A minibinder on the helical face of a response regulator

The surface at issue is one face of a bacterial response regulator from Sphingomonadaceae, a member of a family of signalling proteins. A greasy helix runs along it, acidic side chains lie toward one end, and a loop carrying a lysine, a proline and a phenylalanine borders it. The binder is a 67-residue helical minibinder. Structures and outcomes alike are computed, not measured: whether each change strengthens, weakens or preserves binding is a model's judgement.

Target sequence: MADPLLLLVEDEPLIALSIQDCLEEAGHSVCYASSGIEAEQALEAGEPPIYALLTDIRCGPGADGWELSRKARERDPAIPVVYISGDSAGDHATHGVPDSVMIQKPFAPAKLIAAVESLLGARDNVCASRPAPAEVQIAAP
Starting binder sequence: QSSKSAAERRLERQIRSPRRYIREFRRAYRRGDRRRYLELLEELDRDEDLPPEVKAFLAAFYLPFPQ

Structure prediction before any mutation:
């Protein structure tokens, strides 16, 4: 399959590069936005399609992570969402989109990869359960 | 302005040179090189232009496992 493109929204460059490098080393393609404005533009463009959203809550100018995730879910109701935050998990319970995950900074690479790949696995299960051409179940041993 | 451009470039490289920090921390992480990691942390701590949350992030993200 084509590599899924992850949209990373993070306004701190050293954090963004660390996360991007980690995700790319794990085999994911990453599109980086340094602000809510850039992130909205990427979501609205629709090309290349965004397969998952990894977003800080506070993204500088433009939409915040809560608004970005809702906008992403309007276009793709199953899009995986990971919030990355230095703040409390209480805001996630109130403002997070359904079936999303929040990771509090600071975190280890393993935690990031586990969260991303768990949600991508759930998305693949939903896609695999949709009616598809006969060859869909072919490859798996 | 062209005056002090070398000094300004050095400062920007130190503040806006994320590839150096990432490269050095990643190398220490992959090698399990705890001594080098601690040296990088001391350098990071002396960088007064980086926010404390960035420093904390790098420290946690690149903590090498003992070998």
């Amino acid at each position: 399959m084509a590599d899924p493109l992850l949209l990373l929204v993070e306004d701190e460059p050293l954090i963004a590069l660390s996360i991007q490098d980690c995700l790319e080393e794990a085999g994911h393609s990453v599109c980086y936005a340094s602000s809510g404005i850039e992130a909205e533009q990427a979501l609205e463009a629709g090309e290349p399609p965004i397969y998952a959203l990894l977003t800080d809550i506070r993204c500088g100018p433009g939409a915040d992570g809560w608004e970005l995730s809702r906008k992403a879910r309007e276009r793709d109701p199953a899009i995986p969402v990971v919030y990355i935050s230095g703040d409390s998990a209480g805001d996630h319970a109130t403002h997070g989109v359904p079936d999303s995950v929040m990771i509090q900074k600071p975190f280890a690479p393993a935690k990031l990869i586990a969260a991303v790949e768990s949600l991508l696995g759930a998305r693949d299960n939903v896609c695999a359960s949709r009616p598809a051409p006969a060859e869909v179940q072919i490859a798996a041993p | 302005q062209s005056s002090k451009s070398a000094a300004e470039r050095r400062l920007e490289r130190q503040i806006r040179s994320p590839r150096r920090y990432i490269r050095e921390f990643r190398r220490a992480y992959r090698r399990g090189d705890r001594r080098r990691y601690l040296e990088l942390l001391e350098e990071l701590d002396r960088d007064e232009d980086l926010p404390p949350e960035v420093k904390a992030f790098l420290a946690a993200f690149y903590l090498p496992f003992p070998q």

In the starting model, two binder helices do most of the work. On helix 1, Pro18 and Ile22 lie against the target's Leu14, while Arg26 and Arg30 pair with the target's Asp21 and Glu25. On helix 3, Phe57 and Phe61 reach the target's loop around Phe107, and Tyr62 hydrogen-bonds to the target's Ser18. Binder Glu53 sits near the target's Glu12, a pairing of like charges. All changes below are in the binder, and each design is compared with the parent, the leading design at that point.

1. The first design carries I22F/L58A/F61L/Y62F. It underperforms the parent in silico by a wide margin, and the parent stays. In the parent, Phe61 fills space against the target's Ser18, Cys22, Phe107, Ala108 and Pro109, and Tyr62 bonds to Ser18. The changed binder has no placement the model trusts, so no new contacts can be read. Losing an aromatic ring and a hydroxyl together may contribute, but the four changes are not separated.

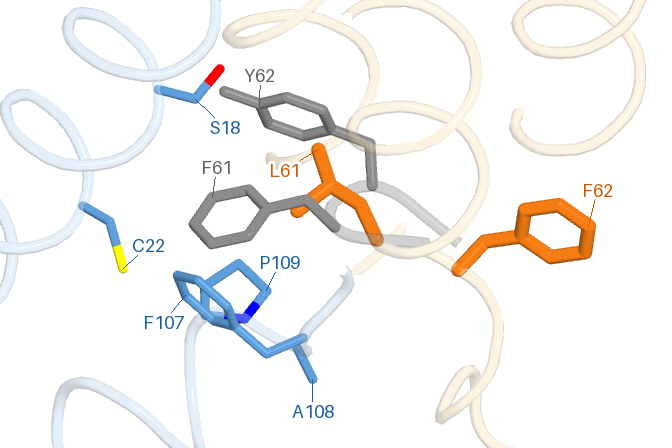
F61L and Y62F in close-up, with the old side chains gray, the new ones orange and the target's Ser18, Cys22, Phe107, Ala108 and Pro109 blue. Only one of the repeated predictions is pictured each time, with dashes for its possible hydrogen bonds; the text counts only contacts that most of the models share.

2. The next design combines K4L/I22M/Y62F. It is expected to be a far weaker binder, so the parent is kept. Lys4 lies in a loop away from the target; Ile22 touches the target's Leu14 and Ser18, and Tyr62 bonds to that same serine. The model cannot settle where the new binder sits. Phenylalanine cannot replace the tyrosine's hydrogen bond, a plausible part of the loss, though K4L and I22M came with it.

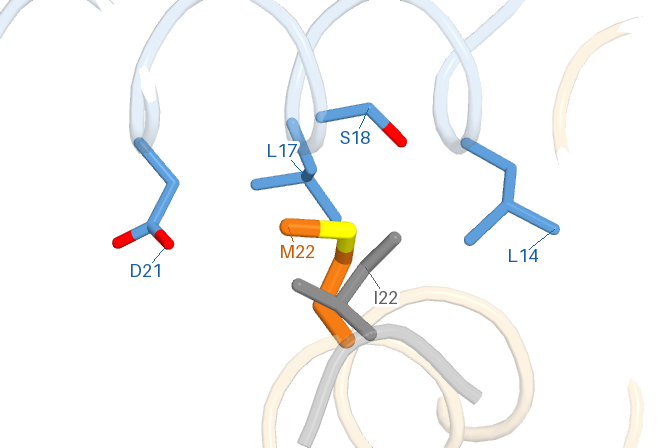
I22M beside the target's Leu14, Leu17, Ser18 and Asp21.

3. Here the changes are A60I/F61M/Y62W, three neighbours on helix 3. The modelled interaction gets much weaker, and the parent remains. Ala60 is a small residue resting on the target's Pro106, next to Phe61 and Tyr62 with their contacts around Ser18 and Phe107. No reliable pose survives. Added bulk at 60 and 62 may crowd a close fit, but the model does not show which change matters most.

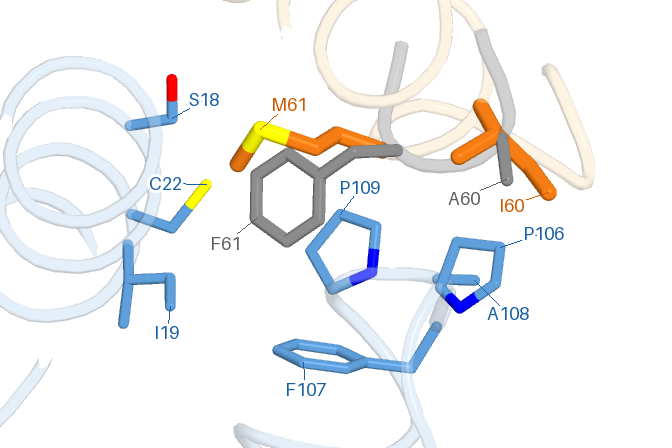
A60I and F61M near the target's Ser18, Ile19, Cys22, Pro106, Phe107, Ala108 and Pro109.

4. This design brings in I22H/A56F/L58Y/F61L. It falls far behind the parent in silico and is not carried forward. Ile22 and Phe61 are both contact residues in the parent, whereas Ala56 and Leu58 only graze the target's Pro106 and its Leu14 and Ser18. The interface cannot be modelled with confidence after the changes. Histidine is more polar than isoleucine, which suits a greasy contact poorly, but that is one possible cause among four.

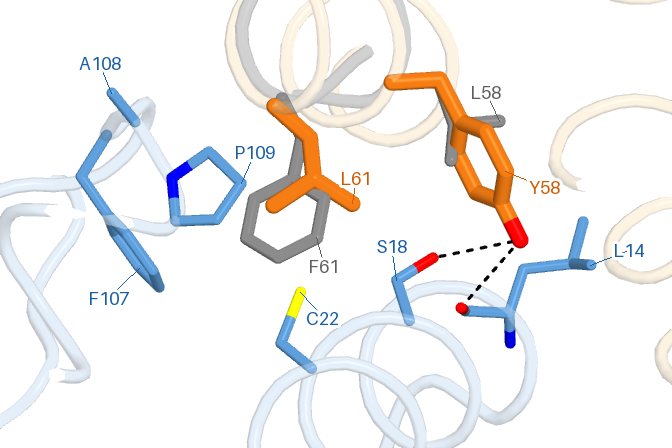
L58Y and F61L facing the target's Leu14, Ser18, Cys22, Phe107, Ala108 and Pro109.

5. I22L/L50M/F61L exchanges hydrophobic residues for other hydrophobic residues. The result is predicted to bind far more weakly, and the parent holds. Ile22 and Leu50 both touch the target's Leu14, the latter from a loop; Phe61 covers the Ser18, Cys22 and Phe107 region. Again the model offers no dependable placement. Greasiness is kept throughout, so shape may be what matters, with the flat ring of Phe61 one candidate.

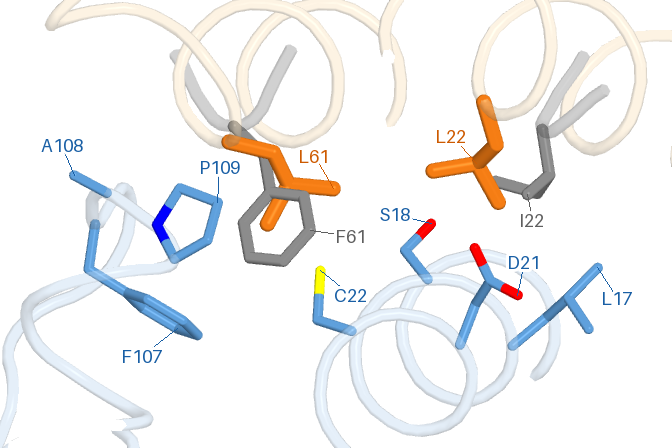
I22L and F61L with the target's Leu17, Ser18, Asp21, Cys22, Phe107, Ala108 and Pro109.

6. Y21W/I22Q/F57Y is the next combination. It is ranked far below the parent, which stays in place. Tyr21 has no lasting contact with the target, but Ile22 does, and Phe57 nestles among the target's Ile15, Ile19, Lys105, Pro106 and Phe107. The new binder's position is left uncertain. Two of the changes put polar groups where the parent has purely hydrophobic side chains, which probably costs something.

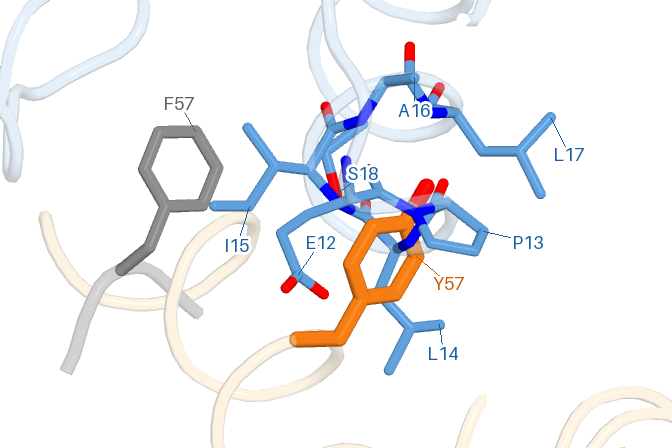
F57Y, laid onto the earlier design's pose, with the target's Glu12, Pro13, Leu14, Ile15, Ala16, Leu17 and Ser18.

7. This design holds R26H/L50A/V54P/A60Y. In silico it does much worse than the parent and is set aside. Arg26 forms a salt bridge with the target's Asp21, Leu50 and Val54 cover Leu14, and Ala60 rests on Pro106. None of these contacts can be traced in the new model. Proline tends to disrupt a helix, and Val54 lies in helix 3, so V54P is a reasonable suspect, but not an isolated one.

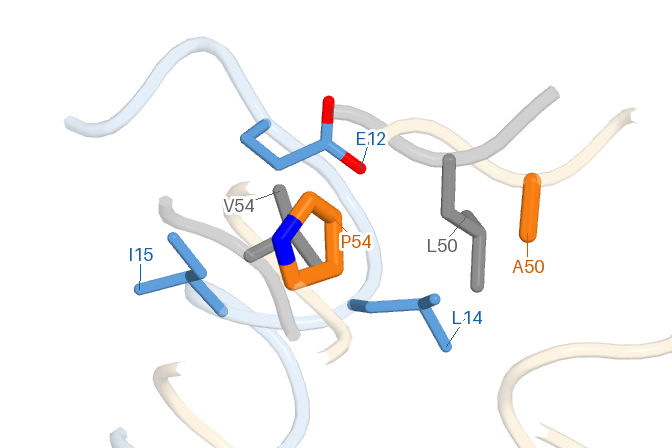
L50A and V54P near the target's Glu12, Leu14 and Ile15.

8. The changes now are P18L/D45L/L50F. This design outperforms the parent in silico and becomes the new parent, carrying all three forward. Leu18 still touches the target's Leu14 and adds Leu17, and Phe50 keeps its place against Leu14. Leu11 and Gln14 now reach Leu14 too, while Arg26 loses its packing on Asp21 and Phe61 its contact with Ala108. Larger greasy side chains probably suit this leucine-rich stretch. Residue 45 touches nothing on the target, so its share is unknown.

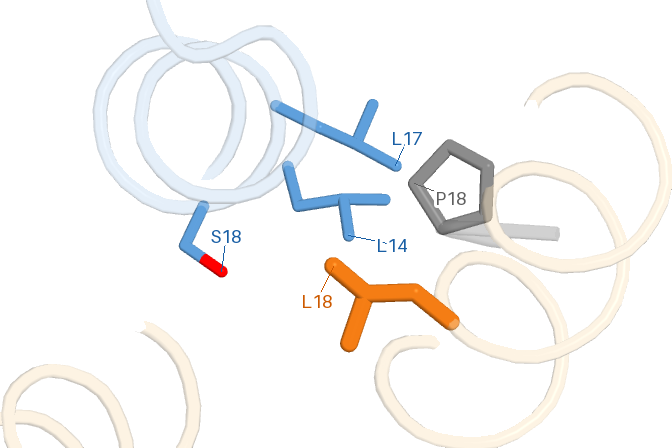
P18L beside the target's Leu14, Leu17 and Ser18.

9. R27E/L45D/F50L/F57A is tried on the new parent. It is expected to be a much weaker binder, and the parent is retained. L45D and F50L restore the starting residues, which the starting model accommodated. Arg27 has no steady target contact, but Phe57 lies in the pocket formed by the target's Ile15, Ile19, Lys105, Pro106 and Phe107. No firm pose emerges. Alanine is far too small to fill phenylalanine's space, a likely contributor alongside the reversed charge at 27.

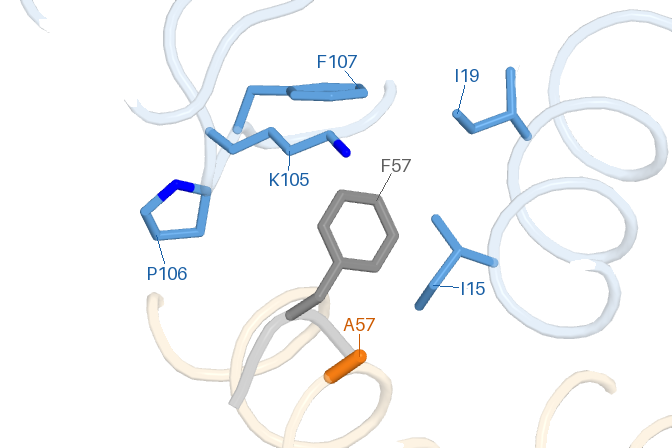
F57A among the target's Ile15, Ile19, Lys105, Pro106 and Phe107.

10. This design contains I22M/R31A/Y62F. The modelled interaction gets weaker, though not drastically, and the parent stays. This time the interface can be read. Met22 keeps the contacts Ile22 has in this parent, with the target's Leu17 and Asp21, and residue 31 is clear of the target before and after. Phe62, however, loses both the hydrogen bond and the packing on Ser18. The missing hydroxyl is the most visible explanation, though the changes came together.

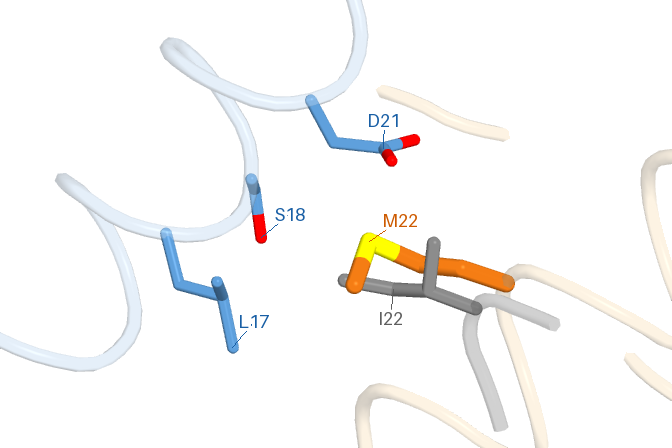
I22M with the target's Leu17, Ser18 and Asp21.

11. L18Y/A56G/F57E/L58F follows. It is predicted to bind far more weakly, so the parent is unchanged. Tyr18 keeps the contacts with the target's Leu14 and Leu17 and gains a hydrogen bond to Ser18. Glu57 retains Ile15 and Pro106 but gives up Ile19, Lys105 and Phe107, while the unchanged Tyr62 swaps its bond to Ser18 for one to Asp21. A charged side chain in a greasy pocket is a likely cost, one that the gain at 18 does not offset.

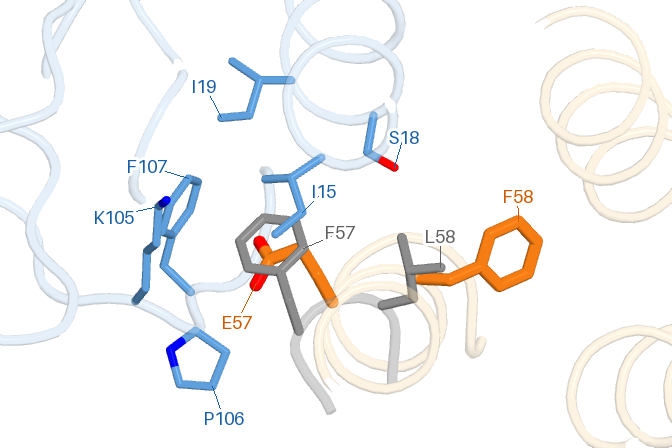
F57E and L58F near the target's Ile15, Ser18, Ile19, Lys105, Pro106 and Phe107.

12. The changes here are L11I/I22V/F61L. The design trails the parent by a large margin in silico and is dropped. Leu11 covers the target's Pro13 and Leu14, Ile22 meets Leu17 and Asp21, and Phe61 lies against Ser18, Ile19, Cys22, Phe107 and Pro109. The model gives no trustworthy arrangement for the replacements. All stay hydrophobic, so altered shape or size is the simplest guess.

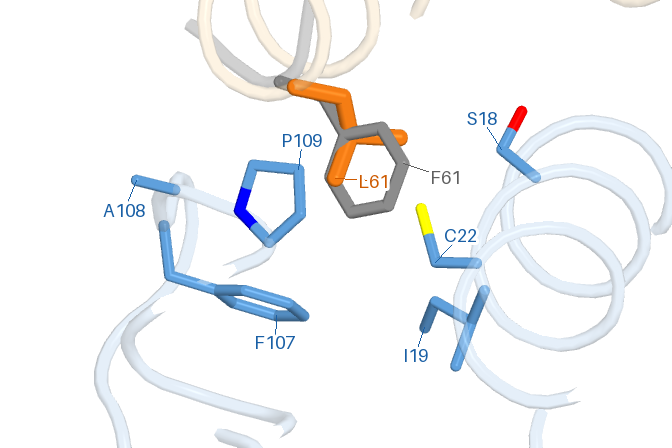
F61L with the target's Ser18, Ile19, Cys22, Phe107, Ala108 and Pro109.

13. L11V/R19L/A60L is next. It underperforms the parent, by a moderate margin, and is not adopted. Val11 holds on to the target's Pro13 but lets go of Leu14, consistent with its shorter side chain. Leu19 still touches Leu17, as Arg19 does, and Leu60 keeps Pro106 and adds Phe107. An extra contact is therefore no guarantee of a better prediction, and the contacts do not settle which change costs most.

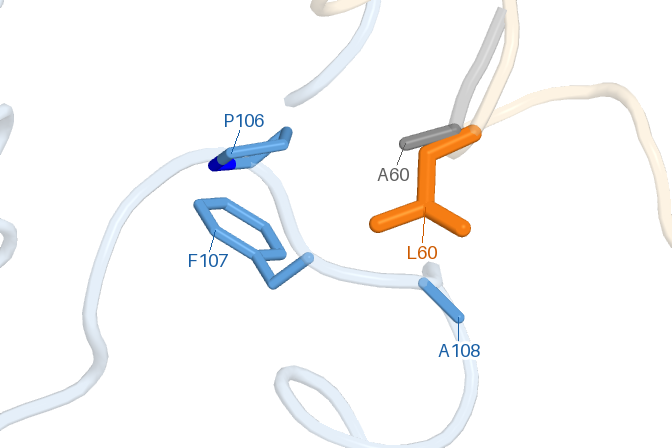
A60L by the target's Pro106, Phe107 and Ala108.

14. This design takes Q14L/I22F/F50L/F61Y. It is ranked far below the parent, which is kept. Gln14 and Phe50 both touch the target's Leu14, Ile22 meets Leu17 and Asp21, and Phe61 occupies its site around Cys22 and Phe107. No clear binding mode comes out. F61Y preserves the ring but adds a polar hydroxyl in largely greasy surroundings, perhaps a poor match; the other three changes cloud the picture.

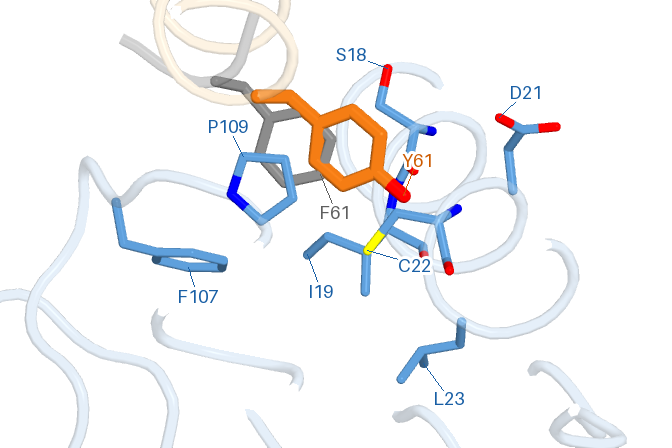
F61Y, laid onto the earlier design's pose, with the target's Ser18, Ile19, Asp21, Cys22, Leu23, Phe107 and Pro109.

15. S2P/R31A/E39R/E53K changes four positions that have no steady target contact in the parent. The design is expected to be a stronger binder than the parent and replaces it, with all four changes carried forward. None of the new residues touches the target either, so direct contacts do not explain the gain. The binder becomes more positive overall, which may favour approach to a surface bearing Glu12, Asp21 and Glu25, but this remains a guess.

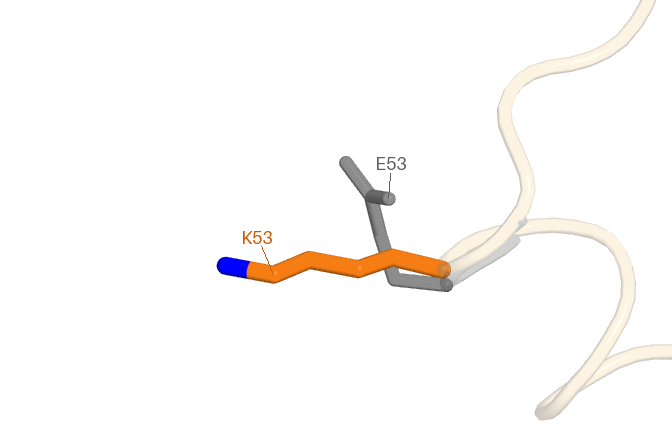
E53K on helix 3, with no target residue close enough to be drawn.

16. The design here has L11T/Q14M/L18A/P64L. The modelled interaction becomes much weaker, and the parent stands. Leu11, Gln14 and Leu18 all lie along the target's Leu14, with Leu11 also reaching Pro13 and Leu18 reaching Leu17; Pro64 only skims Ala108. The model no longer finds a secure placement. Threonine and alanine offer less greasy surface than the leucines they replace, a probable though unisolated reason.

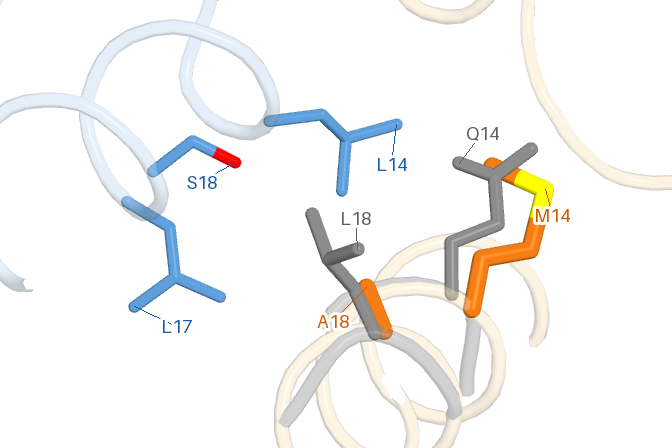
Q14M and L18A, laid onto the earlier design's pose, with the target's Leu14, Leu17 and Ser18.

The leading design is therefore the one from paragraph 15, predicted to be far better than the start. It carries S2P/P18L/R31A/E39R/D45L/L50F/E53K.

Final binder sequence: QPSKSAAERRLERQIRSLRRYIREFRRAYRAGDRRRYLRLLEELLRDEDFPPKVKAFLAAFYLPFPQ

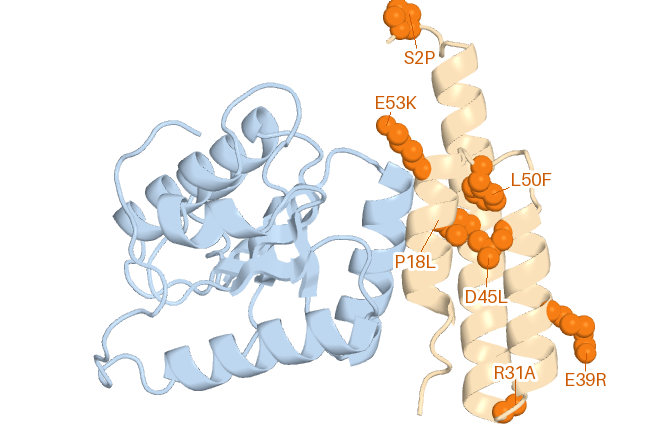
The whole final complex, with the target pale blue, the binder pale orange and the side chains that differ from the start as orange spheres.

What the predictions favor for this target is a greasy, closely fitted core with basic residues beside it. Phe57 and Phe61 anchor helix 3 against the target's Ile15, Ile19, Cys22, Pro106 and Phe107. Every replacement tried at either position, whether smaller, more polar or charged, belongs to a much weaker predicted design, always in company with other changes. Tyr62 is best left as tyrosine: its bond to the target's Ser18 is lost with phenylalanine where the model can be read, and tryptophan fares no better. Position 60 favors small alanine, since isoleucine, leucine and tyrosine all appear in weaker designs.

On helix 1, leucines at 11 and 18 suit the target's Leu14 and its neighbours, and phenylalanine at 50 adds to that cover from the loop. Ile22 is worth keeping, though methionine can hold the same contacts, so its own weight is uncertain. Arg26 and Arg30 face the target's Asp21 and Glu25 in the final model; their charges make sense there, but Arg30 was never varied and Arg26 only within a group. Away from the contacts, extra positive charge may help, as at 39 and 53. The things to avoid are polar or charged groups in the phenylalanine pockets, proline within helix 3, and bulk at position 60.